The site on this acylphosphatase from Lactobacillus selangorensis poses a mixed chemical problem. A glycine-rich loop offers bare backbone, the adjoining helix presents a tryptophan and positively charged arginines, and a phenylalanine lies at the end of the chain. A binder has to meet polar and greasy surfaces side by side.

Target sequence: MKMTQKAVSMKVTGIVQGVGFRWVAQRIANQLHLNGFVRNNPDGTVYTEVVGAEADVNKYIEMISGGPSPSSRVDHVEIHTLNPLPDYKEFKVTF

The starting design is an 85-residue helical minibinder: MSREEIEAQIEMVEEVLALQKENGKELRAQERQVLRENAAERKRLGGSPSEAEREMRAKVAQFKSEHETYKRALAGFRARLKALQ

Computed backbone of the complex, before any changes:
Amino acid sequence: MKMTQKAVSMKVTGIVQGVGFRWVAQRIANQLHLNGFVRNNPDGTVYTEVVGAEADVNKYIEMISGGPSPSSRVDHVEIHTLNPLPDYKEFKVTF
Amino acid sequence: MSREEIEAQIEMVEEVLALQKENGKELRAQERQVLRENAAERKRLGGSPSEAEREMRAKVAQFKSEHETYKRALAGFRARLKALQ
């Protein structure tokens, strides 16, 4: 069975650093079998890219946008579709 | 909060703590590398940390703070669950 693949980048603005956002993002990506990464940016935002089945990528977007950790607050999400699809082999938190 | 909701939070927090443990190994390896690569500059600065070392120290401090937050959350949820038994 063939699944449509999708990749997005997300720049997340809000109360998102120092509140465990990256670890919850990693947990969600692992649950959805998505590859990619998440990192803290120097400007206080969180940046993440994911690739995988379109339905799972869309679910990741939904869960991240909703403020996935108890102490976080997501104020804005800038989303871009990535083409060509990146060739990530795992999901990593990068420092 | 119901028993089922508390149990779900415990599971989520335990998974996050496990992920933090794995990522911590990589962060500590990066910290050691930064310290080695900047030893000459640190000596030239009279023992004061380089900019790269200051940046790494901030990353480690943030990691530690987030880890402590999740450890406290786990203890809190476990206490709340015990109070329901």
């Amino acid at each position: 069975m063939k699944m449509t693949q999708k990749a997005v980048s997300m720049k997340v603005t809000g109360i998102v650093q120092g509140v465990g956002f990256r670890w919850v993002a990693q947990r969600i990506a692992n649950q959805l079998h998505l590859n990619g990464f998440v990192r803290n940016n120097p400007d206080g935002t969180v940046y993440t890219e994911v690739v995988g089945a379109e339905a799972d990528v869309n679910k990741y977007i939904e869960m991240i946008s909703g403020g996935p950790s108890p102490s976080s607050r997501v104020d804005h999400v800038e989303i871009h579709t990535l083409n060509p699809l990146p060739d990530y082999k795992e999901f990593k938190v990068t420092f | 909060m119901s028993r089922e909701e508390i149990e779900a939070q415990i599971e989520m927090v335990e998974e996050v703590l496990a992920l933090q443990k794995e990522n911590g190994k990589e962060l500590r390896a990066q910290e050691r590398q930064v310290l080695r690569e900047n030893a000459a500059e640190r000596k030239r600065l009279g023992g004061s940390p380089s900019e790269a070392e200051r940046e790494m120290r901030a990353k480690v401090a943030q990691f530690k703070s987030e880890h402590e937050t999740y450890k406290r959350a786990l203890a809190g949820f476990r206490a709340r669950l015990k109070a329901l038994q």

Every structure and binding effect described here is predicted by computation, not measured. Each round edits the parent, the best design so far.

## Round 1: E66D

For binding to the target, E66D is predicted to be very harmful. In the parent, E66 on the binder's second helix hydrogen bonds to the target's W23 and the backbone of G18 and G20, and forms a salt bridge with R22. The variant cannot be docked with confidence. Aspartate keeps the charge but is one carbon shorter, so it probably cannot reach these partners together. E66 stays.

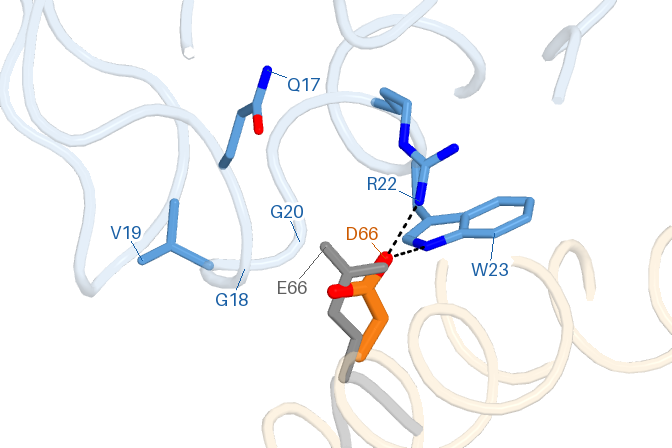
E66D beside target residues G18, G20, R22 and W23, with the old side chain gray, the new one orange and the target's residues blue. Only one of the repeated predictions is pictured each time, with dashes for its possible hydrogen bonds; the text counts only contacts that most of the models share.

## Round 2: L19A

The change is L19A, and the computed verdict is strongly destabilizing for binding. L19, on the binder's first helix, lies against the target's Q26 and R27. With alanine, no reliable arrangement of the complex emerges. Long polar side chains have greasy stems, and a methyl group is probably too small to cover them as leucine does. The edit is dropped.

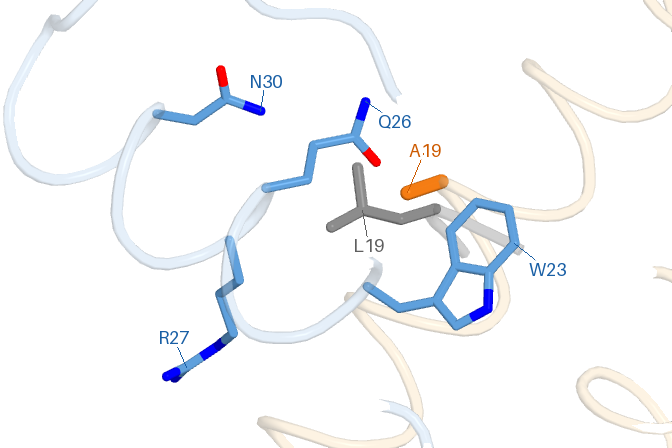
L19A near the target's W23, Q26, R27 and N30.

## Round 3: E15D

The E15D variant shows better predicted binding. On the first helix, either acid rests against the target's R27 and forms a salt bridge with it. The gain in contact comes nearby, where the binder's V16 now meets the target's V24. The shorter side chain may let the helix settle closer while keeping the charge pair. This variant becomes the parent.

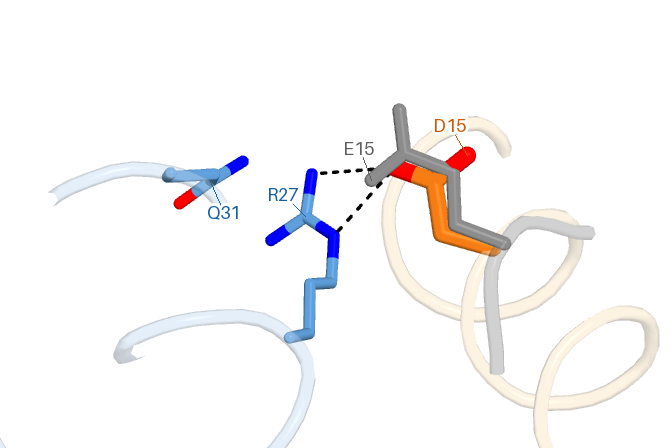
E15D with the target's R27 and Q31.

## Round 4: Q30Y

According to the prediction, the Q30Y variant binds worse than the parent. The binder's Q30, farther along the first helix, only grazes the target's F95. An aromatic ring might seem a natural partner for phenylalanine, but the tyrosine finds no lasting contact with the target. Q30 is retained.

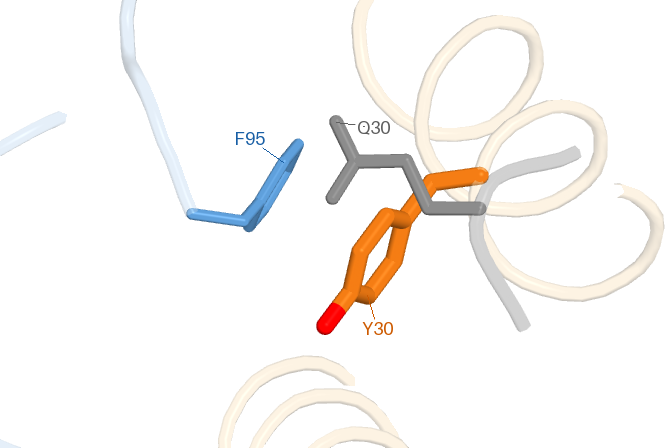
Q30Y and the target's F95.

## Round 5: Q20M

Were the binder to take on Q20M, the expected result would be an improvement in binding. Before and after, this first-helix position leans on the target's W23. The partner is unchanged, so the likely difference is chemical: methionine replaces a polar amide with a flexible, nonpolar chain better suited to an indole ring. M20 joins D15 in the parent.

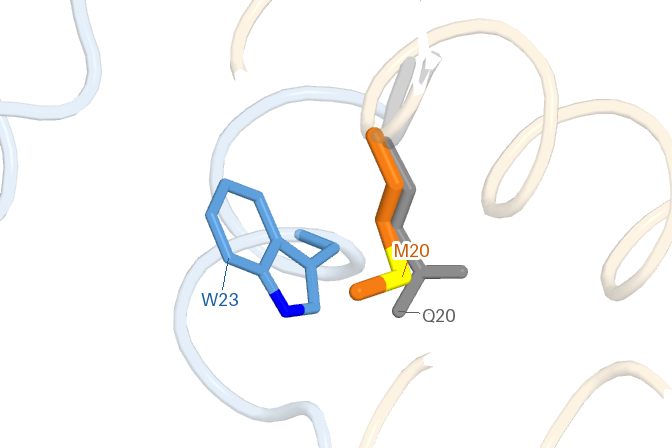
Q20M against the target's W23.

## Round 6: L19W and Q30M

Together, L19W and Q30M push predicted binding sharply downward. The binder's W19 keeps leucine's contacts with the target's Q26 and R27 and extends to N30, while M30 settles against F95, which glutamine only brushed. More contact is evidently not enough. Tryptophan may be too bulky here, but neither edit can be blamed alone, and both are discarded.

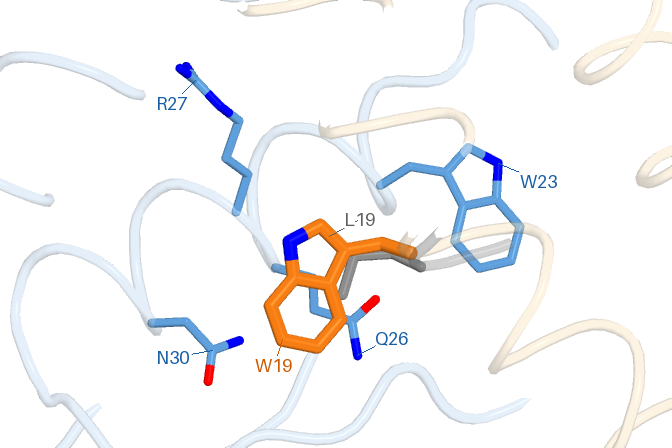
L19W among the target's W23, Q26, R27 and N30.

## Round 7: Q30F and R42A

The pairing of Q30F and R42A is harmful to modelled binding. Like tyrosine, phenylalanine at binder position 30 gives up the faint contact with the target's F95 and finds no replacement. Position 42, also on the first helix, has no stable hold on the target as either arginine or alanine. The loss echoes round 4, though R42A may contribute. The parent is unchanged.

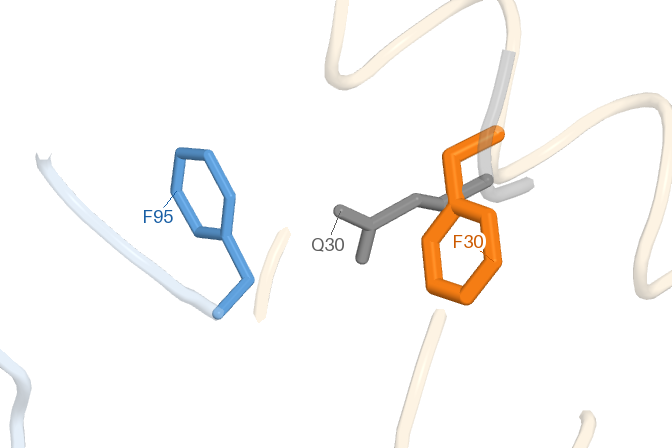
Q30F and the target's F95.

## Round 8: E66K

For E66K, the computed verdict is severely destabilizing for binding. In the current parent, the binder's E66 hydrogen bonds to the target's backbone at G18, V19 and G20, and still engages R22 and W23. The lysine variant has no trustworthy bound structure. A positive charge would be expected to repel R22, and it cannot accept hydrogen bonds from backbone amides. With round 1, this suggests that both charge and reach matter, and E66 remains.

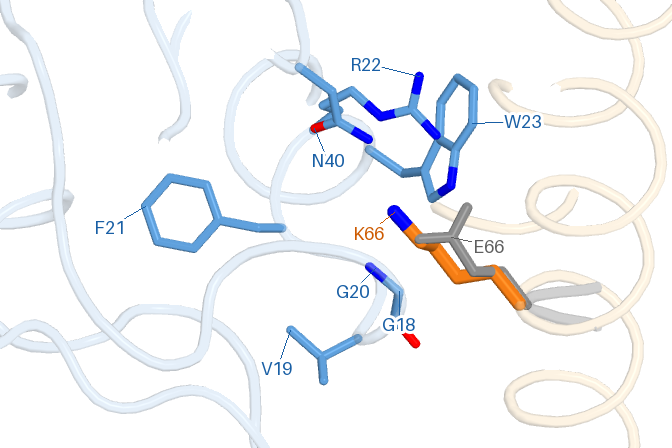
E66K, with the variant laid onto the earlier design's pose, beside the target's G18, V19, G20, R22 and W23.

## Round 9: D15S

The D15S variant shows poorer predicted binding. Serine hydrogen bonds to the target's R27 but cannot replace aspartate's salt bridge. The binder's V16 also loses the target's V24, and its Y70 loses a hydrogen bond to the backbone of V19. Shortness alone therefore seems not to explain round 3, and the charge appears to count too. D15 is kept.

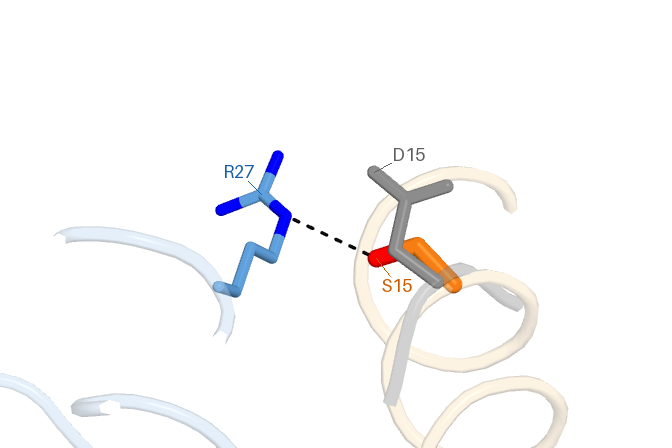
D15S next to the target's R27.

## Round 10: Y70F

By the prediction, Y70F binds about as well as the parent. Y70, on the binder's second helix, covers the target's G20 and hydrogen bonds to the backbone of V19. Phenylalanine lacks the hydroxyl and loses that bond, but its ring still lies over G20. The hydrogen bond thus appears to add little. With no gain, the parent keeps tyrosine.

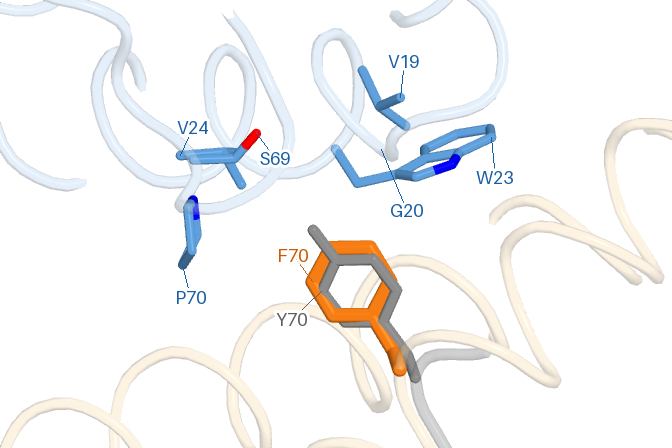
Y70F near the target's V19, G20 and P70.

## Round 11: Q30W

Taking on Q30W would, in the model, bring a loss of binding. Tryptophan fails to hold even glutamine's light touch on the target's F95, and the binder's N23 loses contact with the target's V93. No aromatic ring tried here engages the target, which suggests that the position is poorly placed for rigid bulk. The edit is set aside.

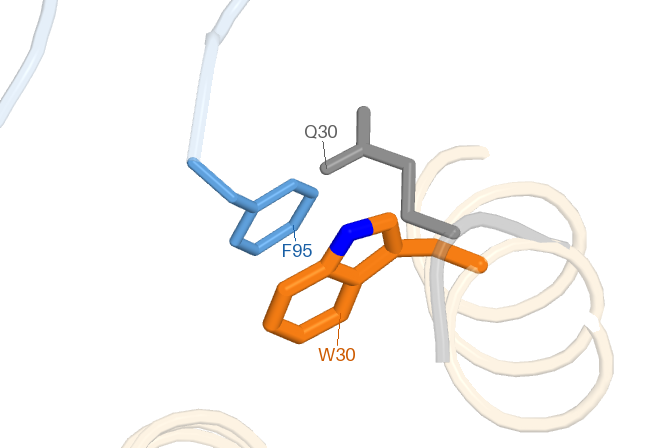
Q30W and the target's F95.

## Round 12: L19F and F63L

In combination, L19F and F63L move predicted binding downward. The binder's F19 still meets the target's Q26 and R27, and L63, on the second helix, meets W23 as phenylalanine did. These unchanged partners do not explain the loss. A poor fit for rings at position 19 would agree with round 6, but neither round isolates that edit. Both changes are dropped.

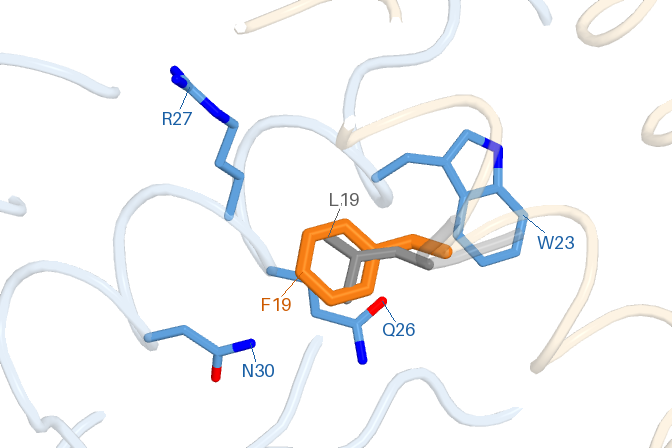
L19F beside the target's W23, Q26, R27 and N30.

## Round 13: L27A

L27A is predicted to do great harm to binding. The binder's L27, on the first helix, rests on the target's F95, and alanine still touches that ring. Other contacts shift: the binder's F63 gains F95, E66 gains contact with G20 and Y70 reaches the target's P70, while N23 loses V93 and E66 its hydrogen bond to V19. The gains do not compensate, probably because a methyl group buries much less of F95 than leucine does. L27 stays.

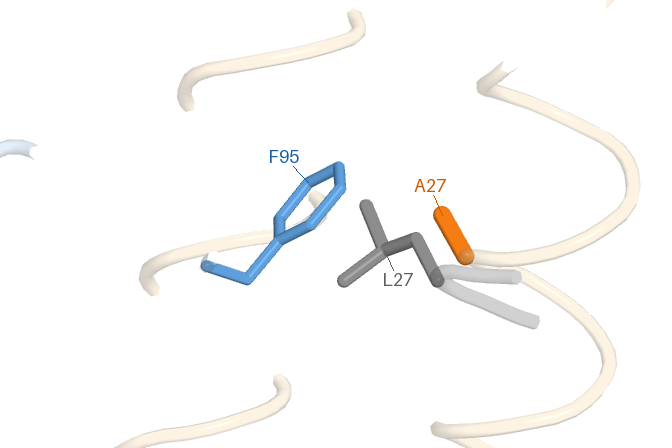
L27A against the target's F95.

## Round 14: M20I

With M20I, the computed effect on binding is destabilizing. Isoleucine touches the target's W23 just as methionine does, while the binder's Y70 loses its hydrogen bond to the target's V19. Round 10 suggests that this bond alone is a weak explanation. More plausibly, a stiff side chain branched near the backbone fits the indole less well than a long, flexible one. Methionine is retained.

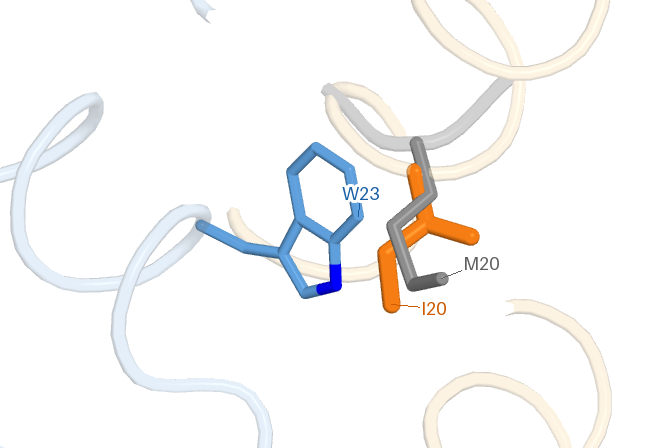
M20I against the target's W23.

## Round 15: Y70W

The Y70W variant shows essentially unchanged predicted binding. Tryptophan gives up tyrosine's hydrogen bond to the target's V19, stays over G20 and spreads onto V24 and P70. The wider footprint brings no net benefit. Each aromatic tried covers G20, which may be what matters, since glycine leaves room for a flat ring to approach the backbone. The parent stands.

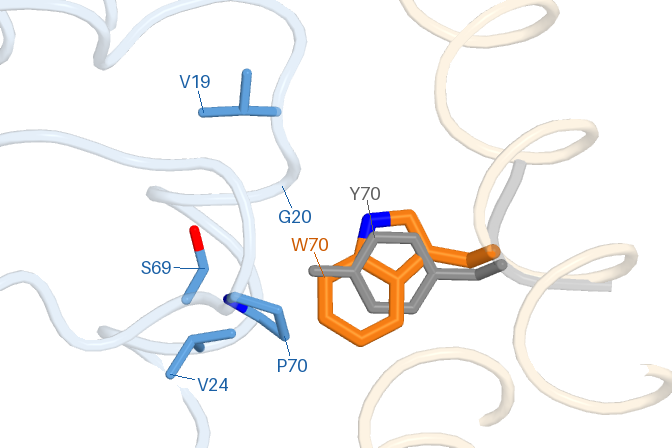
Y70W with the target's V19, G20, V24 and P70.

## Round 16: Q62M and F63I

According to the prediction, the variant with Q62M and F63I binds better than the parent. On the second helix, M62 keeps glutamine's contact with the target's G18 but gives up the hydrogen bond to N40. I63 touches both W23 and F95, where phenylalanine met only W23. The binder's E66 also gains contact with G20, and Y70 with the target's P70. Closer nonpolar packing may outweigh the lost bond, though the credit cannot be divided between the edits. Both enter the parent.

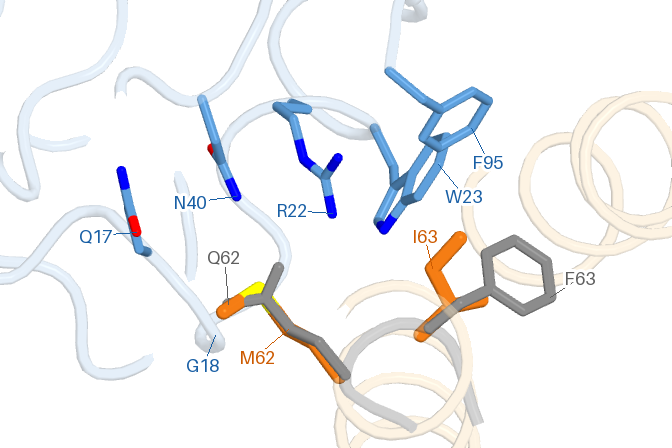
Q62M and F63I with the target's G18, W23, N40 and F95.

## Round 17: N23E

Were the binder to adopt N23E, the expected result would be a large loss of binding. The binder's N23, on the first helix, lies against the target's W23 and hydrogen bonds to Q26. Glutamate keeps the first contact but not the second. In addition, I63 loses the target's F95 and E66 its hydrogen bond to G18. A longer, charged side chain beside the indole may be costly to bury and may unsettle both helices. N23 is kept.

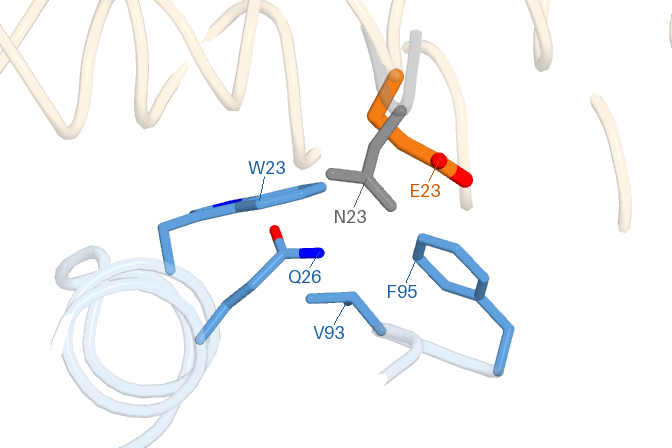
N23E among the target's W23, Q26, V93 and F95.

## Round 18: Y70T

Y70T pushes predicted binding steeply downward. The parent's tyrosine covers the target's G20 and P70 and hydrogen bonds to V19, whereas threonine makes no persistent contact. The binder's E66 also loses its bond to the V19 backbone. Since phenylalanine and tryptophan are tolerated, the missing ring is the likely cause. The edit is not carried forward.

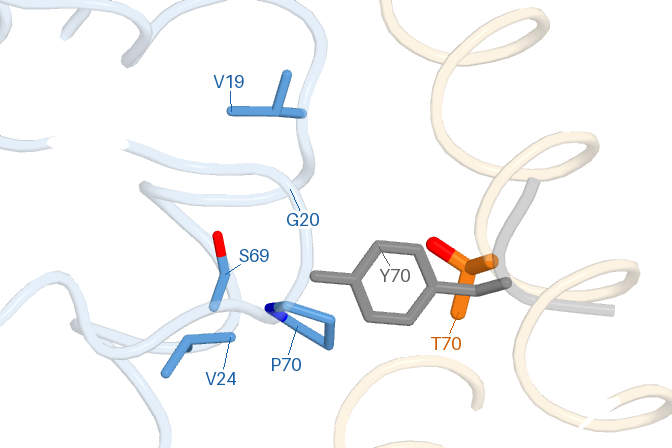
Y70T near the target's V19, G20 and P70.

## What the target wants

The best design is the round 16 variant, carrying E15D, Q20M, Q62M and F63I. It is predicted to bind far better than the starting design, with a confidently modelled interface.

Final sequence: MSREEIEAQIEMVEDVLALMKENGKELRAQERQVLRENAAERKRLGGSPSEAEREMRAKVAMIKSEHETYKRALAGFRARLKALQ

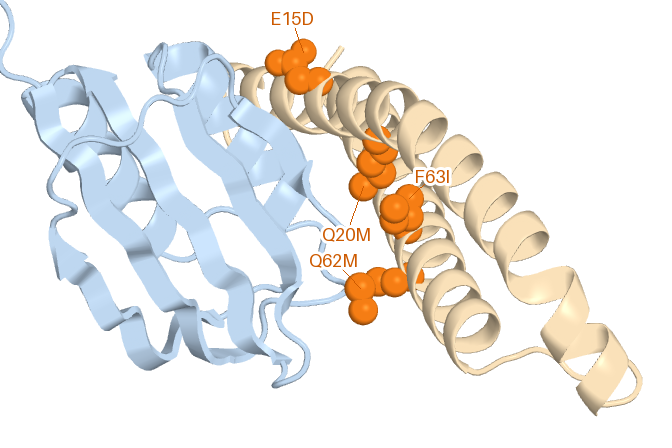
The whole final complex, with the target pale blue, the binder pale orange and the side chains that differ from the start as orange spheres.

At the target's glycine-rich loop, the predictions favor glutamate at binder position 66, with the reach and charge to engage the G18 to G20 backbone, R22 and W23. Binder position 70 needs an aromatic ring over G20, and its hydroxyl is optional.

Along the target's helix, they favor a short acid at binder position 15 for R27, leucine at 19 against Q26 and R27, flexible methionine at 20 on W23, and neutral asparagine at 23 to bond with Q26. The target's F95 is best served by leucine at binder position 27, and methionine at 62 with isoleucine at 63 is favored as a pair, spanning G18, W23 and F95.

The predictions argue against shortening the acid at binder position 66 or reversing its charge, trimming either leucine to alanine, and removing the ring at 70. Serine at 15, isoleucine at 20, glutamate at 23 and aromatics at 30 are also best avoided. Rings at 19 are suspect, though they are tested only alongside other edits.